# Reading a Helical Interface, Mutation by Mutation

The target is an addiction module antidote protein of the HigA family, from Alphaproteobacteria. HigA proteins are the antitoxin half of toxin–antitoxin pairs.

Target sequence: MAIKIHPSIHVHPGPWLKRQIVDPHGVNVKELARHFSVSRQNLSNVLNGHTGLTADMAIRFEKAFGLKAETLMRMQGAYDLAQARGHEDEIKVTALATAA

Starting binder, 82 residues: SEEFKKKLEELKEKLKKGEKPKDILEEFEKLLEEYPFSYKMKLVLSYVREIKKIENDEDIETSLDIALDWALDVYEEYKKNQ

This is the structural model for those sequences.
């Protein structure tokens, strides 16, 4: 599977967290996963953008690094919405009549 | 510091009024570069720079709103700890 991340389309919070928080801190993924009490694969999938950031994981980052979980979840929501917009034509729903 | 908050709130108002998100984003980046208060504000700036790479205005608007709110939260936290 070829993963193509187009920087002009969407900001995925996972890769952003890796580049701006985890890597500069110097903790490796194995050590951070142990600190978080999650599997290395789970954390790695989030940080490389293969899976979305869950609320539990957002709270882990909040406790470890001081970023508000609410901010991280809004970033994830923005990413998810942008992805859905990318295939909006496949979401076939018509407007309901407005209340008069 | 009061100037930062005032300018930040002006940018939030411009977004609500439907001014062009890319122009607001550029103003916001310049504001953040002018006031590098803390590590957390530098994180906001990094997120803003990622937003600049987005081509779709709808995606920019949502992420910009998040970043503006986040900057205000970081500023309020910074002020509280002075």
């Amino acid at each position: 599977m070829a993963i193509k991340i187009h920087p002009s389309i969407h900001v995925h919070p996972g890769p952003w967290l890796k580049r701006q928080i985890v890597d500069p801190h110097g903790v490796n993924v194995k050590e951070l996963a142990r600190h978080f009490s999650v599997s290395r694969q789970n954390l790695s999938n989030v940080l490389n953008g293969h899976t979305g950031l869950t609320a539990d994981m957002a709270i882990r980052f909040e406790k470890a690094f001081g970023l508000k979980a609410e901010t991280l979840m809004r970033m994830q929501g923005a990413y998810d919405l942008a992805q859905a917009r990318g295939h909006e034509d496949e979401i076939k729903v018509t407007a309901l009549a407005t209340a008069a | 510091s009061e100037e930062f908050k005032k300018k930040l709130e002006e940018l939030k108002e411009k977004l609500k009024k439907g001014e062009k998100p890319k122009d607001i984003l550029e103003e916001f980046e310049k504001l953040l570069e002018e006031y590098p208060f803390s590590y957390k504000m530098k994180l906001v700036l990094s997120y803003v720079r990622e937003i600049k790479k987005i081509e779709n205005d709808e995606d920019i608007e949502t992420s910009l709103d998040i970043a503006l709110d986040w900057a205000l939260d970081v500023y309020e936290e910074y002020k509280k700890n002075q």

The site is mostly helical. Val11, Trp16, Ile21, Met75, Ala78 and Ala82 offer nonpolar surface, while Arg19, Arg74, Arg85 and the loop residue Lys68 add positive charge. The binder meets it with helices 3 and 4 and the loop between them. At the start, Leu43, Tyr47 and Trp70 all touch the target's Trp16, and Glu50, Asp65, Asp69 and Asp73 form salt bridges.

Every structure and every verdict here comes from computer modelling, not from an experiment. Each mutant is built on the best design so far, and replaces it only if it is predicted to bind better.

## Around Val11 and Trp16

**Q:** Is the Tyr47→Phe/Ile51→Ser/Glu58→Arg mutant a stronger binder?

A: No, it is predicted to bind about as well, so the starting design remains the best design so far. On helix 3, Tyr47 lies against the target's Val11, Trp16 and Met75; Phe47 keeps Val11 and Met75 but loses Trp16. Residue 51 only grazes Val11 either way. On helix 4, Glu58 has no steady contact, whereas Arg58 rests against the target's Arg85. Those two positive charges should repel, yet any cost seems to be balanced elsewhere.

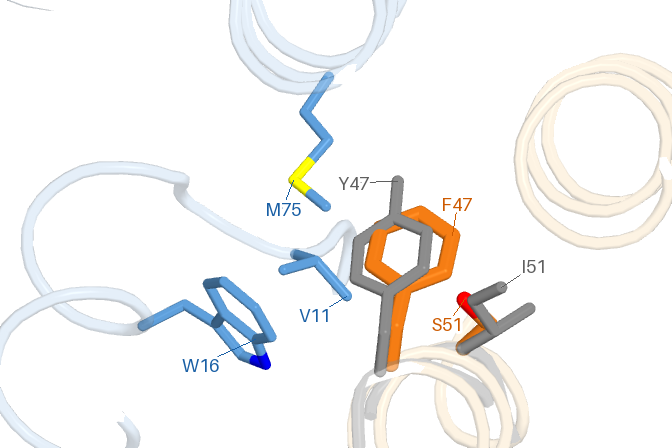
Tyr47→Phe and Ile51→Ser near the target's Val11, Trp16 and Met75, with the old side chain in gray, the new one in orange and the target's residues in blue. In every panel, a dashed line is a polar contact in that particular model; the text goes by what most predictions agree on, which may be fewer bonds.

**Q:** Pick the right word for the Glu50→Asp/Ser63→Ala/Trp70→Phe mutant's binding: stronger or weaker?

A: Stronger, by prediction, and all three mutations carry forward in the new best design so far. On helix 3, Asp50 keeps Glu50's salt bridge with the target's Arg19, but trades contact with Val11 for His10. Helix 4's residue 63 goes from grazing Ala78 to no steady contact. Farther along that helix, Phe70 keeps Trp70's contacts with Trp16, Thr71 and Met75 and adds Leu67. A smaller aromatic ring may fit this pocket better, though nothing here separates the three mutations.

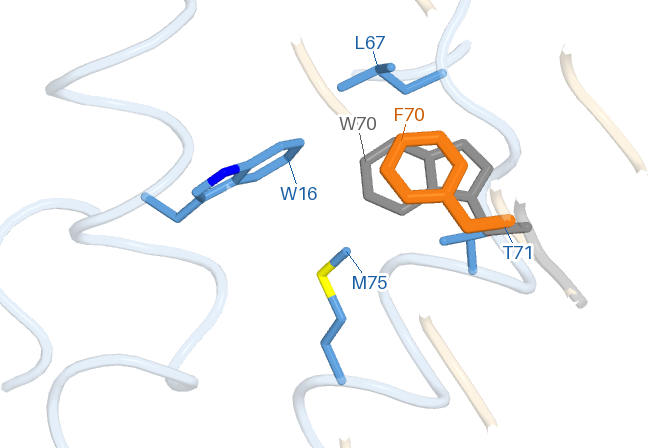
Trp70→Phe beside the target's Trp16, Leu67, Thr71 and Met75.

**Q:** Determine whether binding rises after Asp50→Glu/Asp57→Glu.

A: No, it is predicted to stay flat, and Asp50 and Asp57 remain. Glu50 holds the salt bridge with the target's Arg19 and moves its other contact from His10 back to Val11. Residue 57, on helix 4, has no steady contact in either form. Both acids carry the same negative charge, which probably matters more to Arg19 than the difference in length.

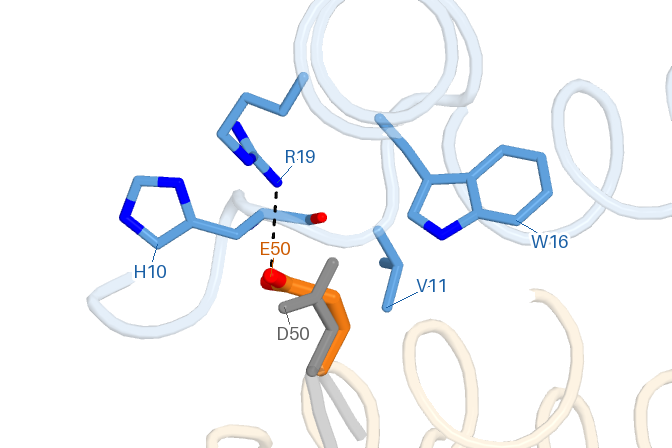
Asp50→Glu near the target's His10, Val11, Trp16 and Arg19.

## Gln20, Ile21 and the charged side of helix 4

**Q:** Is the Tyr39→Val/Leu43→Phe/Asp65→Glu mutant a stronger binder?

A: No, it is predicted to be far weaker, and the best design so far is unchanged. At the start of helix 3, Tyr39 hydrogen-bonds to the backbone of the target's Gln20 and touches Ile21; Val39 has no steady contact. Phe43 keeps Leu43's hold on Trp16 and Ile21 but swaps Gln20 for Leu67. On helix 4, Glu65 loses Asp65's salt bridge with Arg74. Valine has no polar group to replace tyrosine's hydrogen bond, a likely part of the loss, but the three mutations can't be ranked.

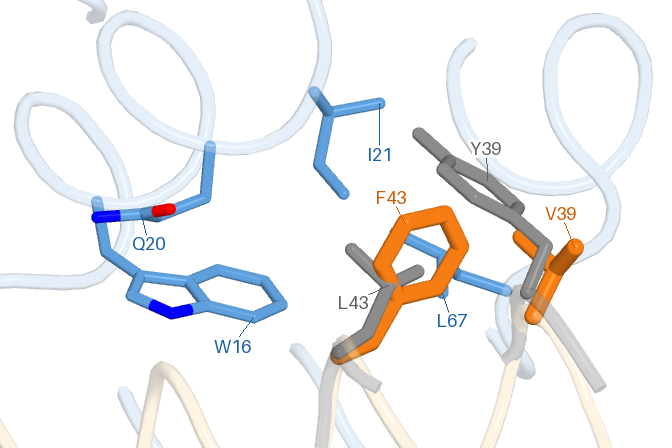
Tyr39→Val and Leu43→Phe near the target's Trp16, Gln20, Ile21 and Leu67.

**Q:** Pick the right word for the Asp69→Glu/Asp73→Gly mutant's binding: stronger or weaker?

A: Weaker, the model predicts, so both aspartates stay. They sit on helix 4, where Asp69 forms a salt bridge with the target's Arg74 and Asp73 forms one with Lys68. Glu69 merely brushes Arg74, and Gly73 merely brushes Lys68. Leu43 gains contact with Leu67, which evidently doesn't make up for it. Losing two charge pairings fits the drop, without showing which one matters more.

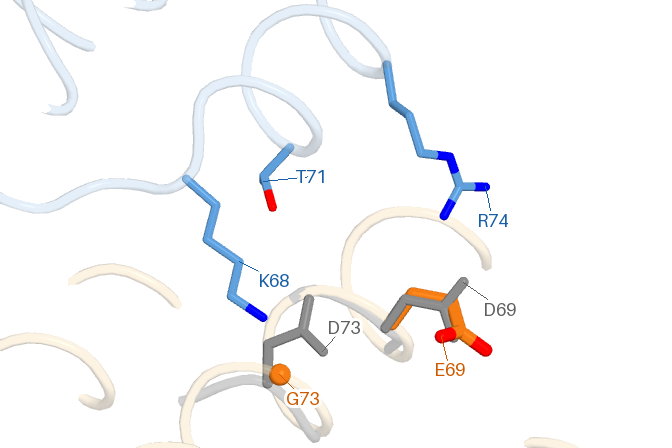
Asp69→Glu and Asp73→Gly near the target's Lys68, Thr71 and Arg74.

**Q:** Determine whether binding rises after Leu43→Gly/Phe70→Tyr.

A: No, it is predicted to fall a long way, and the best design so far keeps Leu43 and Phe70. In mid helix 3, Leu43 covers the target's Trp16, Gln20 and Ile21; Gly43 offers only a hydrogen bond from its own backbone to Trp16. Tyr70, on helix 4, keeps Trp16, Leu67 and Thr71 but loses Met75. Nearby, Ser46 switches its hydrogen bond from Trp16 to Gln20, and Tyr47 leaves Trp16. Removing leucine's nonpolar side chain probably hurts, though tyrosine's share is unknown.

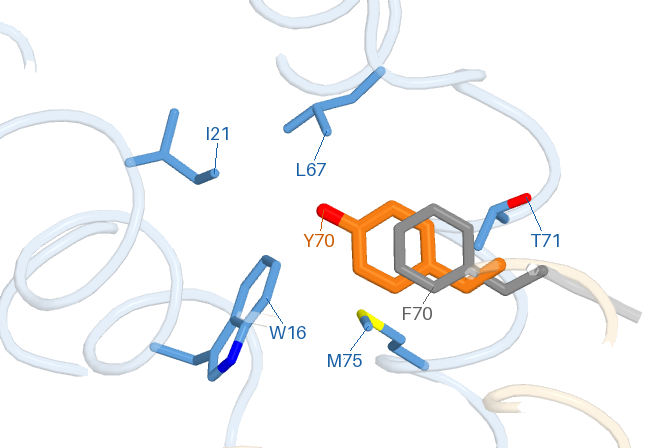
Phe70→Tyr near the target's Trp16, Ile21, Leu67, Thr71 and Met75.

**Q:** Is the Asp69→Tyr/Asp73→Asn mutant a stronger binder?

A: No, it is predicted to be a far weaker binder, and the aspartates stay again. The whole binder shifts on the target. Tyr69 gives up the salt bridge with Arg74 for contacts with Ile21, Phe65, Gly66 and Leu67, including a hydrogen bond to Phe65's backbone. Asn73 leaves Lys68 and touches Met1. Thr62 loses Ala78, and Ile66 loses Met75. Both mutations remove a negative charge that faced a positive one, which may be why the old placement isn't kept.

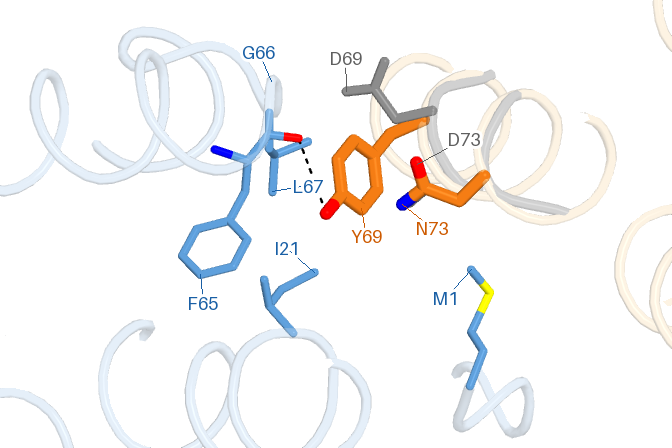
Asp69→Tyr and Asp73→Asn near the target's Met1, Ile21, Phe65, Gly66 and Leu67, with the old binder laid onto the new pose.

## The connecting loop and Arg19

**Q:** Pick the right word for the Ile54→Met/Asn81→Ser mutant's binding: stronger or weaker?

A: Stronger, according to the prediction, so Met54 and Ser81 join the best design so far. Residue 54 sits in the loop between helices 3 and 4 and touches the target's Val11 before and after. Residue 81, near the end of the chain, has no steady contact either way. Elsewhere, Asp59 gains a salt bridge with Arg85, while Phe70 loses Leu67. The new charge pairing may help, but the direct contacts of the mutated residues don't explain the gain.

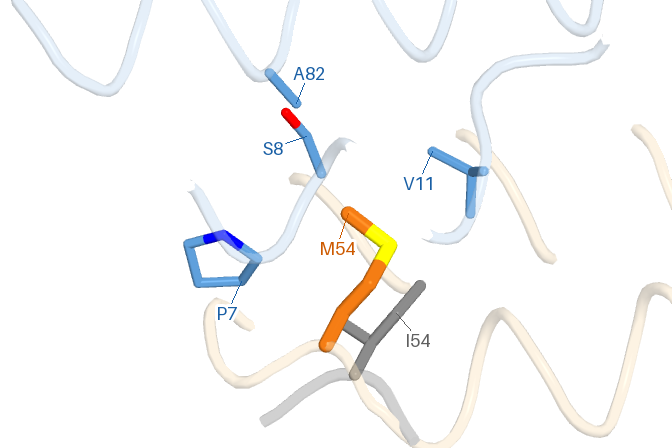
Ile54→Met near the target's Pro7, Ser8, Val11 and Ala82.

**Q:** Determine whether binding rises after Asp50→Lys/Asp73→Glu.

A: No, it is predicted to fall steeply, and neither mutation is kept. On helix 3, Asp50 pairs with the target's Arg19 and touches His10; Lys50 instead brings a second positive charge close to Arg19. On helix 4, Glu73 still touches Lys68 but exchanges the salt bridge for a hydrogen bond to Thr71. Glu58 and Asp59 also lose their salt bridges with Arg85. Repulsion at Arg19 is a likely contributor, though the mutations came as a pair.

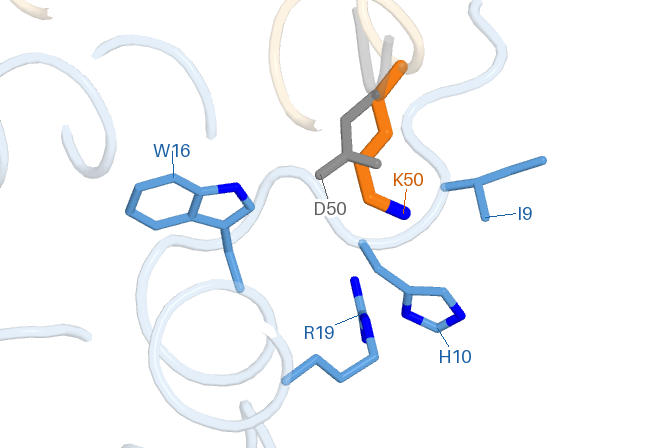
Asp50→Lys near the target's Ile9, His10, Trp16 and Arg19.

## Helix 3 against Trp16 and Gln20

**Q:** Is the Lys40→Leu/Leu43→Trp mutant a stronger binder?

A: No, it is predicted to be much weaker, so Lys40 and Leu43 remain. Lys40, early in helix 3, hydrogen-bonds to the backbone of the target's Gly66; Leu40 can't, and only grazes Ile21. Trp43 stays against Gln20 and Ile21 but loses Trp16. The pose shifts, Ser46 loses both Trp16 and Gln20, and Asp50 loses His10. Trp43's bulk may be too much for the space leucine filled, but the loss of Lys40's polar group could matter as well.

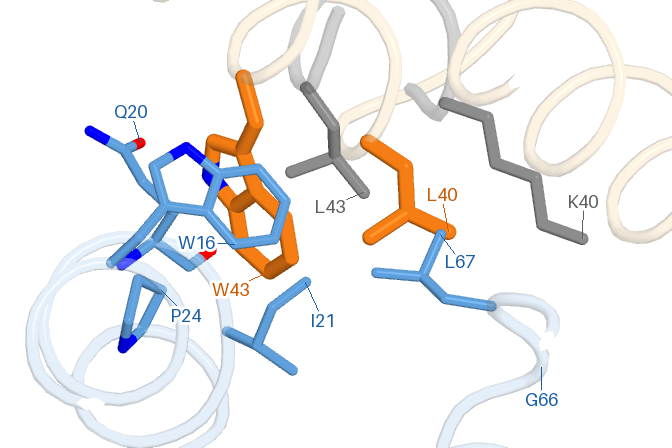
Lys40→Leu and Leu43→Trp near the target's Trp16, Gln20, Ile21, Pro24, Gly66 and Leu67.

**Q:** Pick the right word for the Leu43→Met/Ser46→Pro mutant's binding: stronger or weaker?

A: Weaker, and by a large margin in the prediction; the best design so far stands. Met43 holds on to the target's Gln20 but drops Trp16 and Ile21. One turn along helix 3, Ser46 hydrogen-bonds to Trp16 and touches Gln20, while Pro46 keeps only Gln20. The pose moves too: Lys40 loses Gly66, and both Asp50 and Lys53 lose His10. Proline's side chain has no polar group to restore the bond to Trp16, a plausible part of the fall.

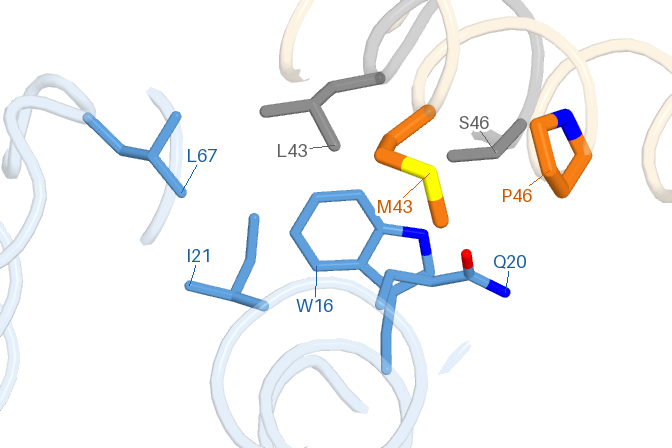
Leu43→Met and Ser46→Pro near the target's Trp16, Gln20, Ile21 and Leu67.

## Across helix 4, with helix 3 alongside

**Q:** Determine whether binding rises after Thr62→Glu/Ile66→Gln/Phe70→Lys.

A: No, it is predicted to fall sharply, and all three original residues stay. They line one face of helix 4: Thr62 touches the target's Ala78, Ile66 touches Arg74 and Met75, and Phe70 touches Trp16, Thr71 and Met75. The model finds no placement of this mutant that can be trusted, so its new contacts can't be read. Swapping nonpolar side chains for polar or charged ones probably weakens this face, but the blame can't be divided.

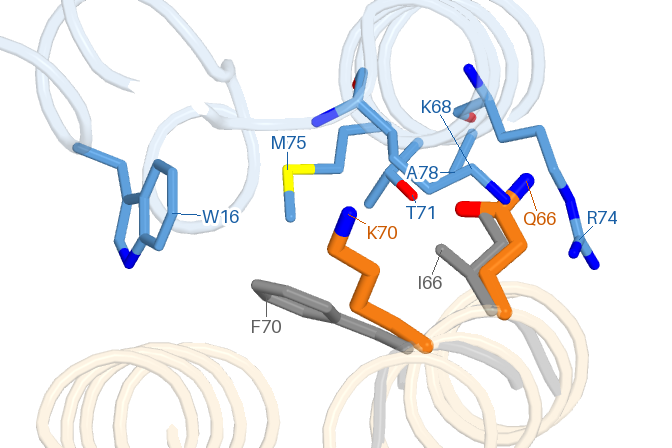
Ile66→Gln and Phe70→Lys near the target's Trp16, Lys68, Thr71, Arg74, Met75 and Ala78, with the mutant laid onto the earlier design's pose.

**Q:** Is the Ser46→Gly/Asp50→Glu/Phe70→Tyr mutant a stronger binder?

A: No, the prediction makes it a far weaker one, and nothing carries forward. Before the change, Ser46 bonds to the target's Trp16, Asp50 pairs with Arg19, and Phe70 covers Trp16, Thr71 and Met75. Afterwards the modelled placement is too uncertain to read. Glutamate at 50 was predicted to be harmless earlier, so suspicion falls on the other two. Glycine has no side chain to bond with Trp16, but Tyr70 may share the cost.

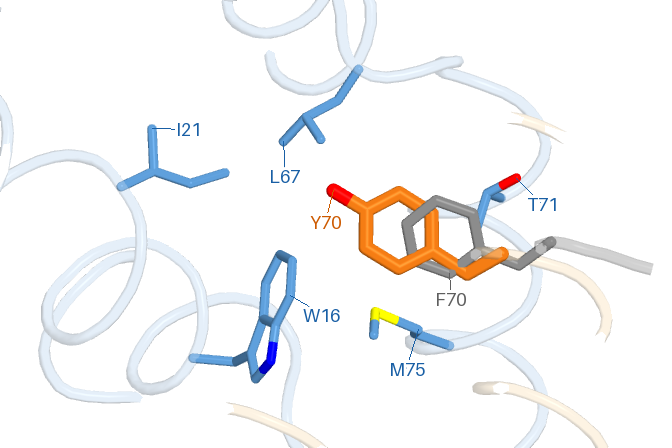
Phe70→Tyr near the target's Trp16, Ile21, Leu67, Thr71 and Met75.

**Q:** Pick the right word for the Ile66→Val/Phe70→Ala/Asp73→Glu mutant's binding: stronger or weaker?

A: Neither; it is predicted to be about equal, so the best design so far doesn't change. On helix 4, Val66 keeps the target's Arg74 but loses Met75. Ala70 gives up nearly everything Phe70 held, just grazing Thr71, and Glu73 only grazes Lys68 and Thr71 in place of a salt bridge. So much lost contact would suggest a weaker binder, and the contacts don't explain why the prediction holds level.

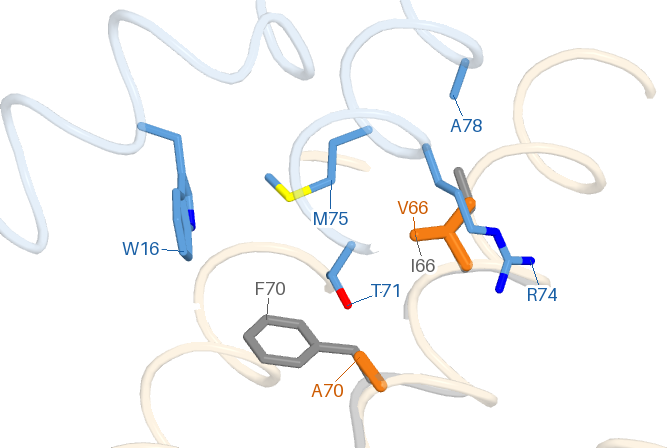
Ile66→Val and Phe70→Ala near the target's Trp16, Thr71, Arg74, Met75 and Ala78.

## From the loop to Arg74 and Arg85

**Q:** Determine whether binding rises after Met54→Leu/Asp69→Asn.

A: No, it is predicted to stay level, and Met54 and Asp69 are retained. In the loop, Leu54 touches the target's Val11 just as Met54 does, as expected from two nonpolar side chains of similar size. On helix 4, Asn69 loses the salt bridge with Arg74 and only brushes it. Asp65 loses its own bridge to Arg74, Leu43 loses Gln20, and Asp50 loses His10. Why these losses cost so little isn't clear from the contacts.

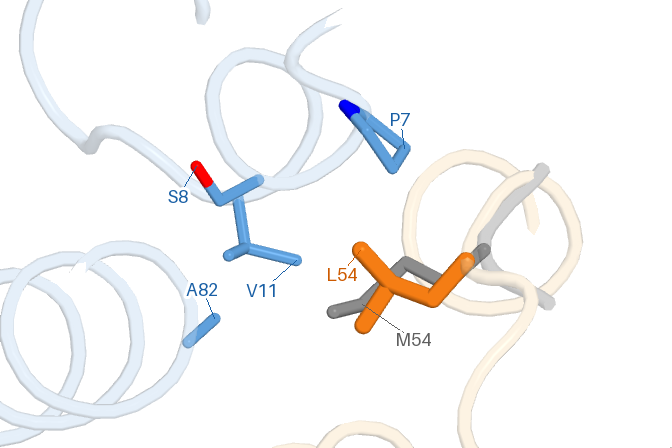
Met54→Leu near the target's Pro7, Ser8, Val11 and Ala82.

**Q:** Is the Tyr47→Val/Ile66→Asp mutant a stronger binder?

A: No, it is predicted to be a far weaker binder, and Tyr47 and Ile66 stay. Tyr47, on helix 3, spans the target's Val11, Trp16 and Met75, while Ile66, on helix 4, lies against Arg74 and Met75. The mutant has no dependable modelled placement, so its contacts are unknown. Valine is smaller and not aromatic, and aspartate puts a charge beside nonpolar Met75; either could contribute.

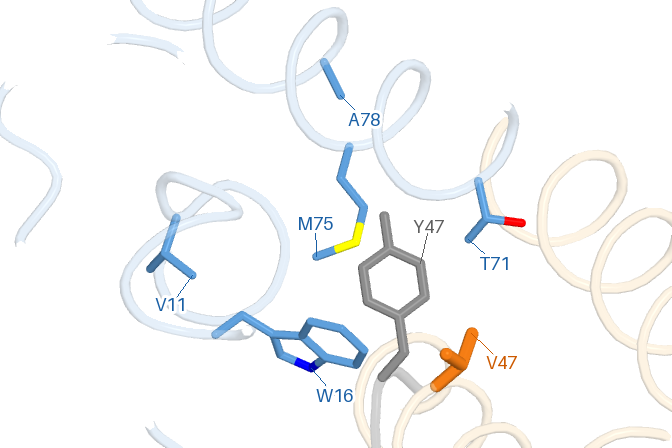
Tyr47→Val near the target's Val11, Trp16, Thr71, Met75 and Ala78.

**Q:** Pick the right word for the Lys53→Leu/Asp59→Asn/Ile66→Val mutant's binding: stronger or weaker?

A: Stronger, by prediction, and the three mutations enter the best design so far. At the end of helix 3, Leu53 touches the target's His10 as Lys53 did. On helix 4, Asn59 keeps Ala82 but loses Asp59's salt bridge with Arg85, a partner Glu58 still holds. Val66 keeps both Arg74 and Met75. A nonpolar side chain may suit the contact at His10 better than a charged one, but no single mutation can claim the gain.

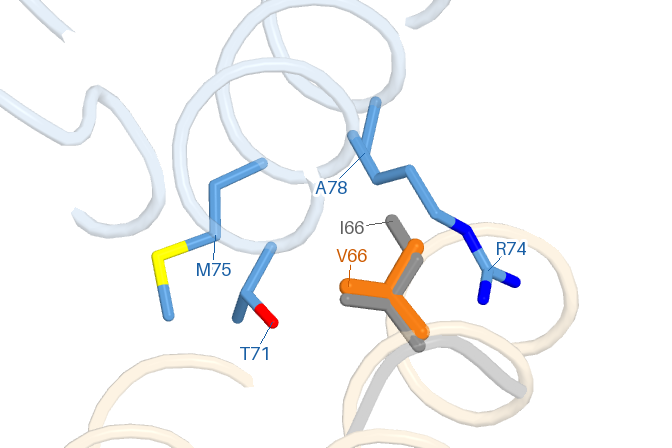
Ile66→Val near the target's Thr71, Arg74, Met75 and Ala78.

**Q:** Determine whether binding rises after Asn59→Asp/Phe70→Tyr/Asp73→Thr.

A: No, it is predicted to drop severely, and none of the three is kept. All lie on helix 4. Asn59 touches the target's Ala82, Phe70 covers Trp16, Thr71 and Met75, and Asp73 pairs with Lys68. No reliable placement emerges for the mutant. Asp59 had served in an earlier best design, so it seems a less likely culprit. Threonine can't offer Lys68 a negative charge, which may matter, but Tyr70 changed too.

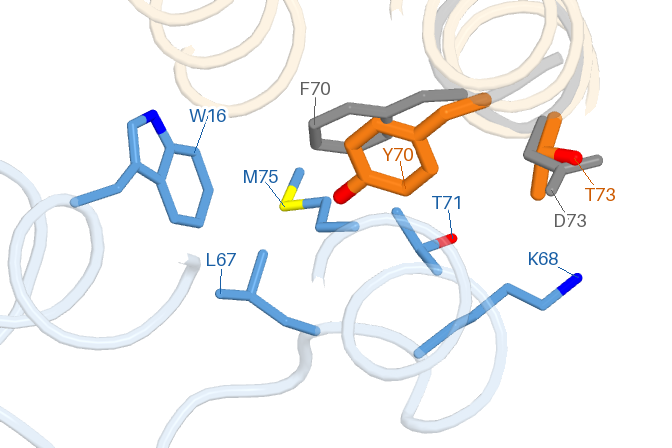
Phe70→Tyr and Asp73→Thr near the target's Trp16, Leu67, Lys68, Thr71 and Met75, with the mutant laid onto the earlier design's pose.

## What this target wants from a binder

The best design overall is the Lys53→Leu/Asp59→Asn/Ile66→Val mutant, which also carries Glu50→Asp, Ser63→Ala, Trp70→Phe, Ile54→Met and Asn81→Ser. It is predicted to bind far more strongly than the start.

Final binder: SEEFKKKLEELKEKLKKGEKPKDILEEFEKLLEEYPFSYKMKLVLSYVRDIKLMENDENIETALDVALDFALDVYEEYKKSQ

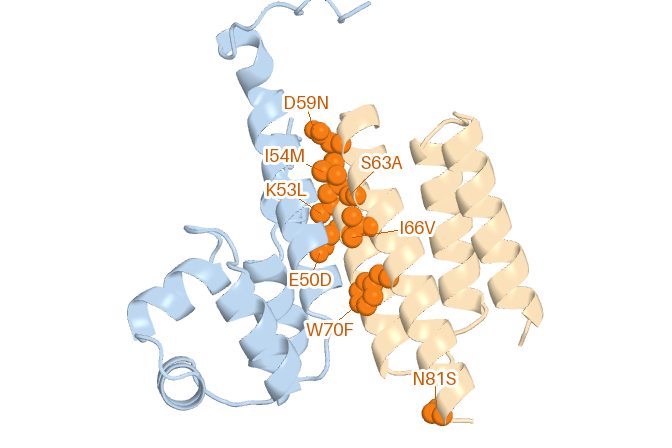
The whole final complex, with the target in pale blue, the binder in pale orange and the side chains that differ from the start as orange spheres.

The predictions favor a nonpolar center facing Trp16, Ile21 and Met75. Leucine is the safest choice at 43: Phe, Gly, Trp and Met all appear in much weaker mutants, though always with partners. Position 47 seems to want an aromatic, since Phe held level and Val came with a collapse. Position 66 accepts Ile or Val, while Gln and Asp appear only in failures. Phe suits 70, and Tyr or Lys there is risky; yet Ala held level in one combination, so a large ring isn't strictly required.

Around that center, polar partners appear to help. Tyr39 and Lys40 reach the backbones of Gln20 and Gly66, and Ser46 bonds to Trp16; replacements at all three came with large losses. An acid at 50 suits Arg19, with Asp and Glu about equal and Lys best avoided. Asp73 is the safe partner for Lys68, although Glu was tolerated once. Asp65 and Asp69 pair with Arg74, but the case for 69 is softer, because Asn held level there.

At the edges, Met or Leu works at 54 beside Val11, and Leu53 and Asn59 belong to the best design without being tested alone. Above all, the predictions advise against positive charge near Arg19 and polar or charged side chains against Met75. Because most mutations were made in groups, these remain leanings rather than rules.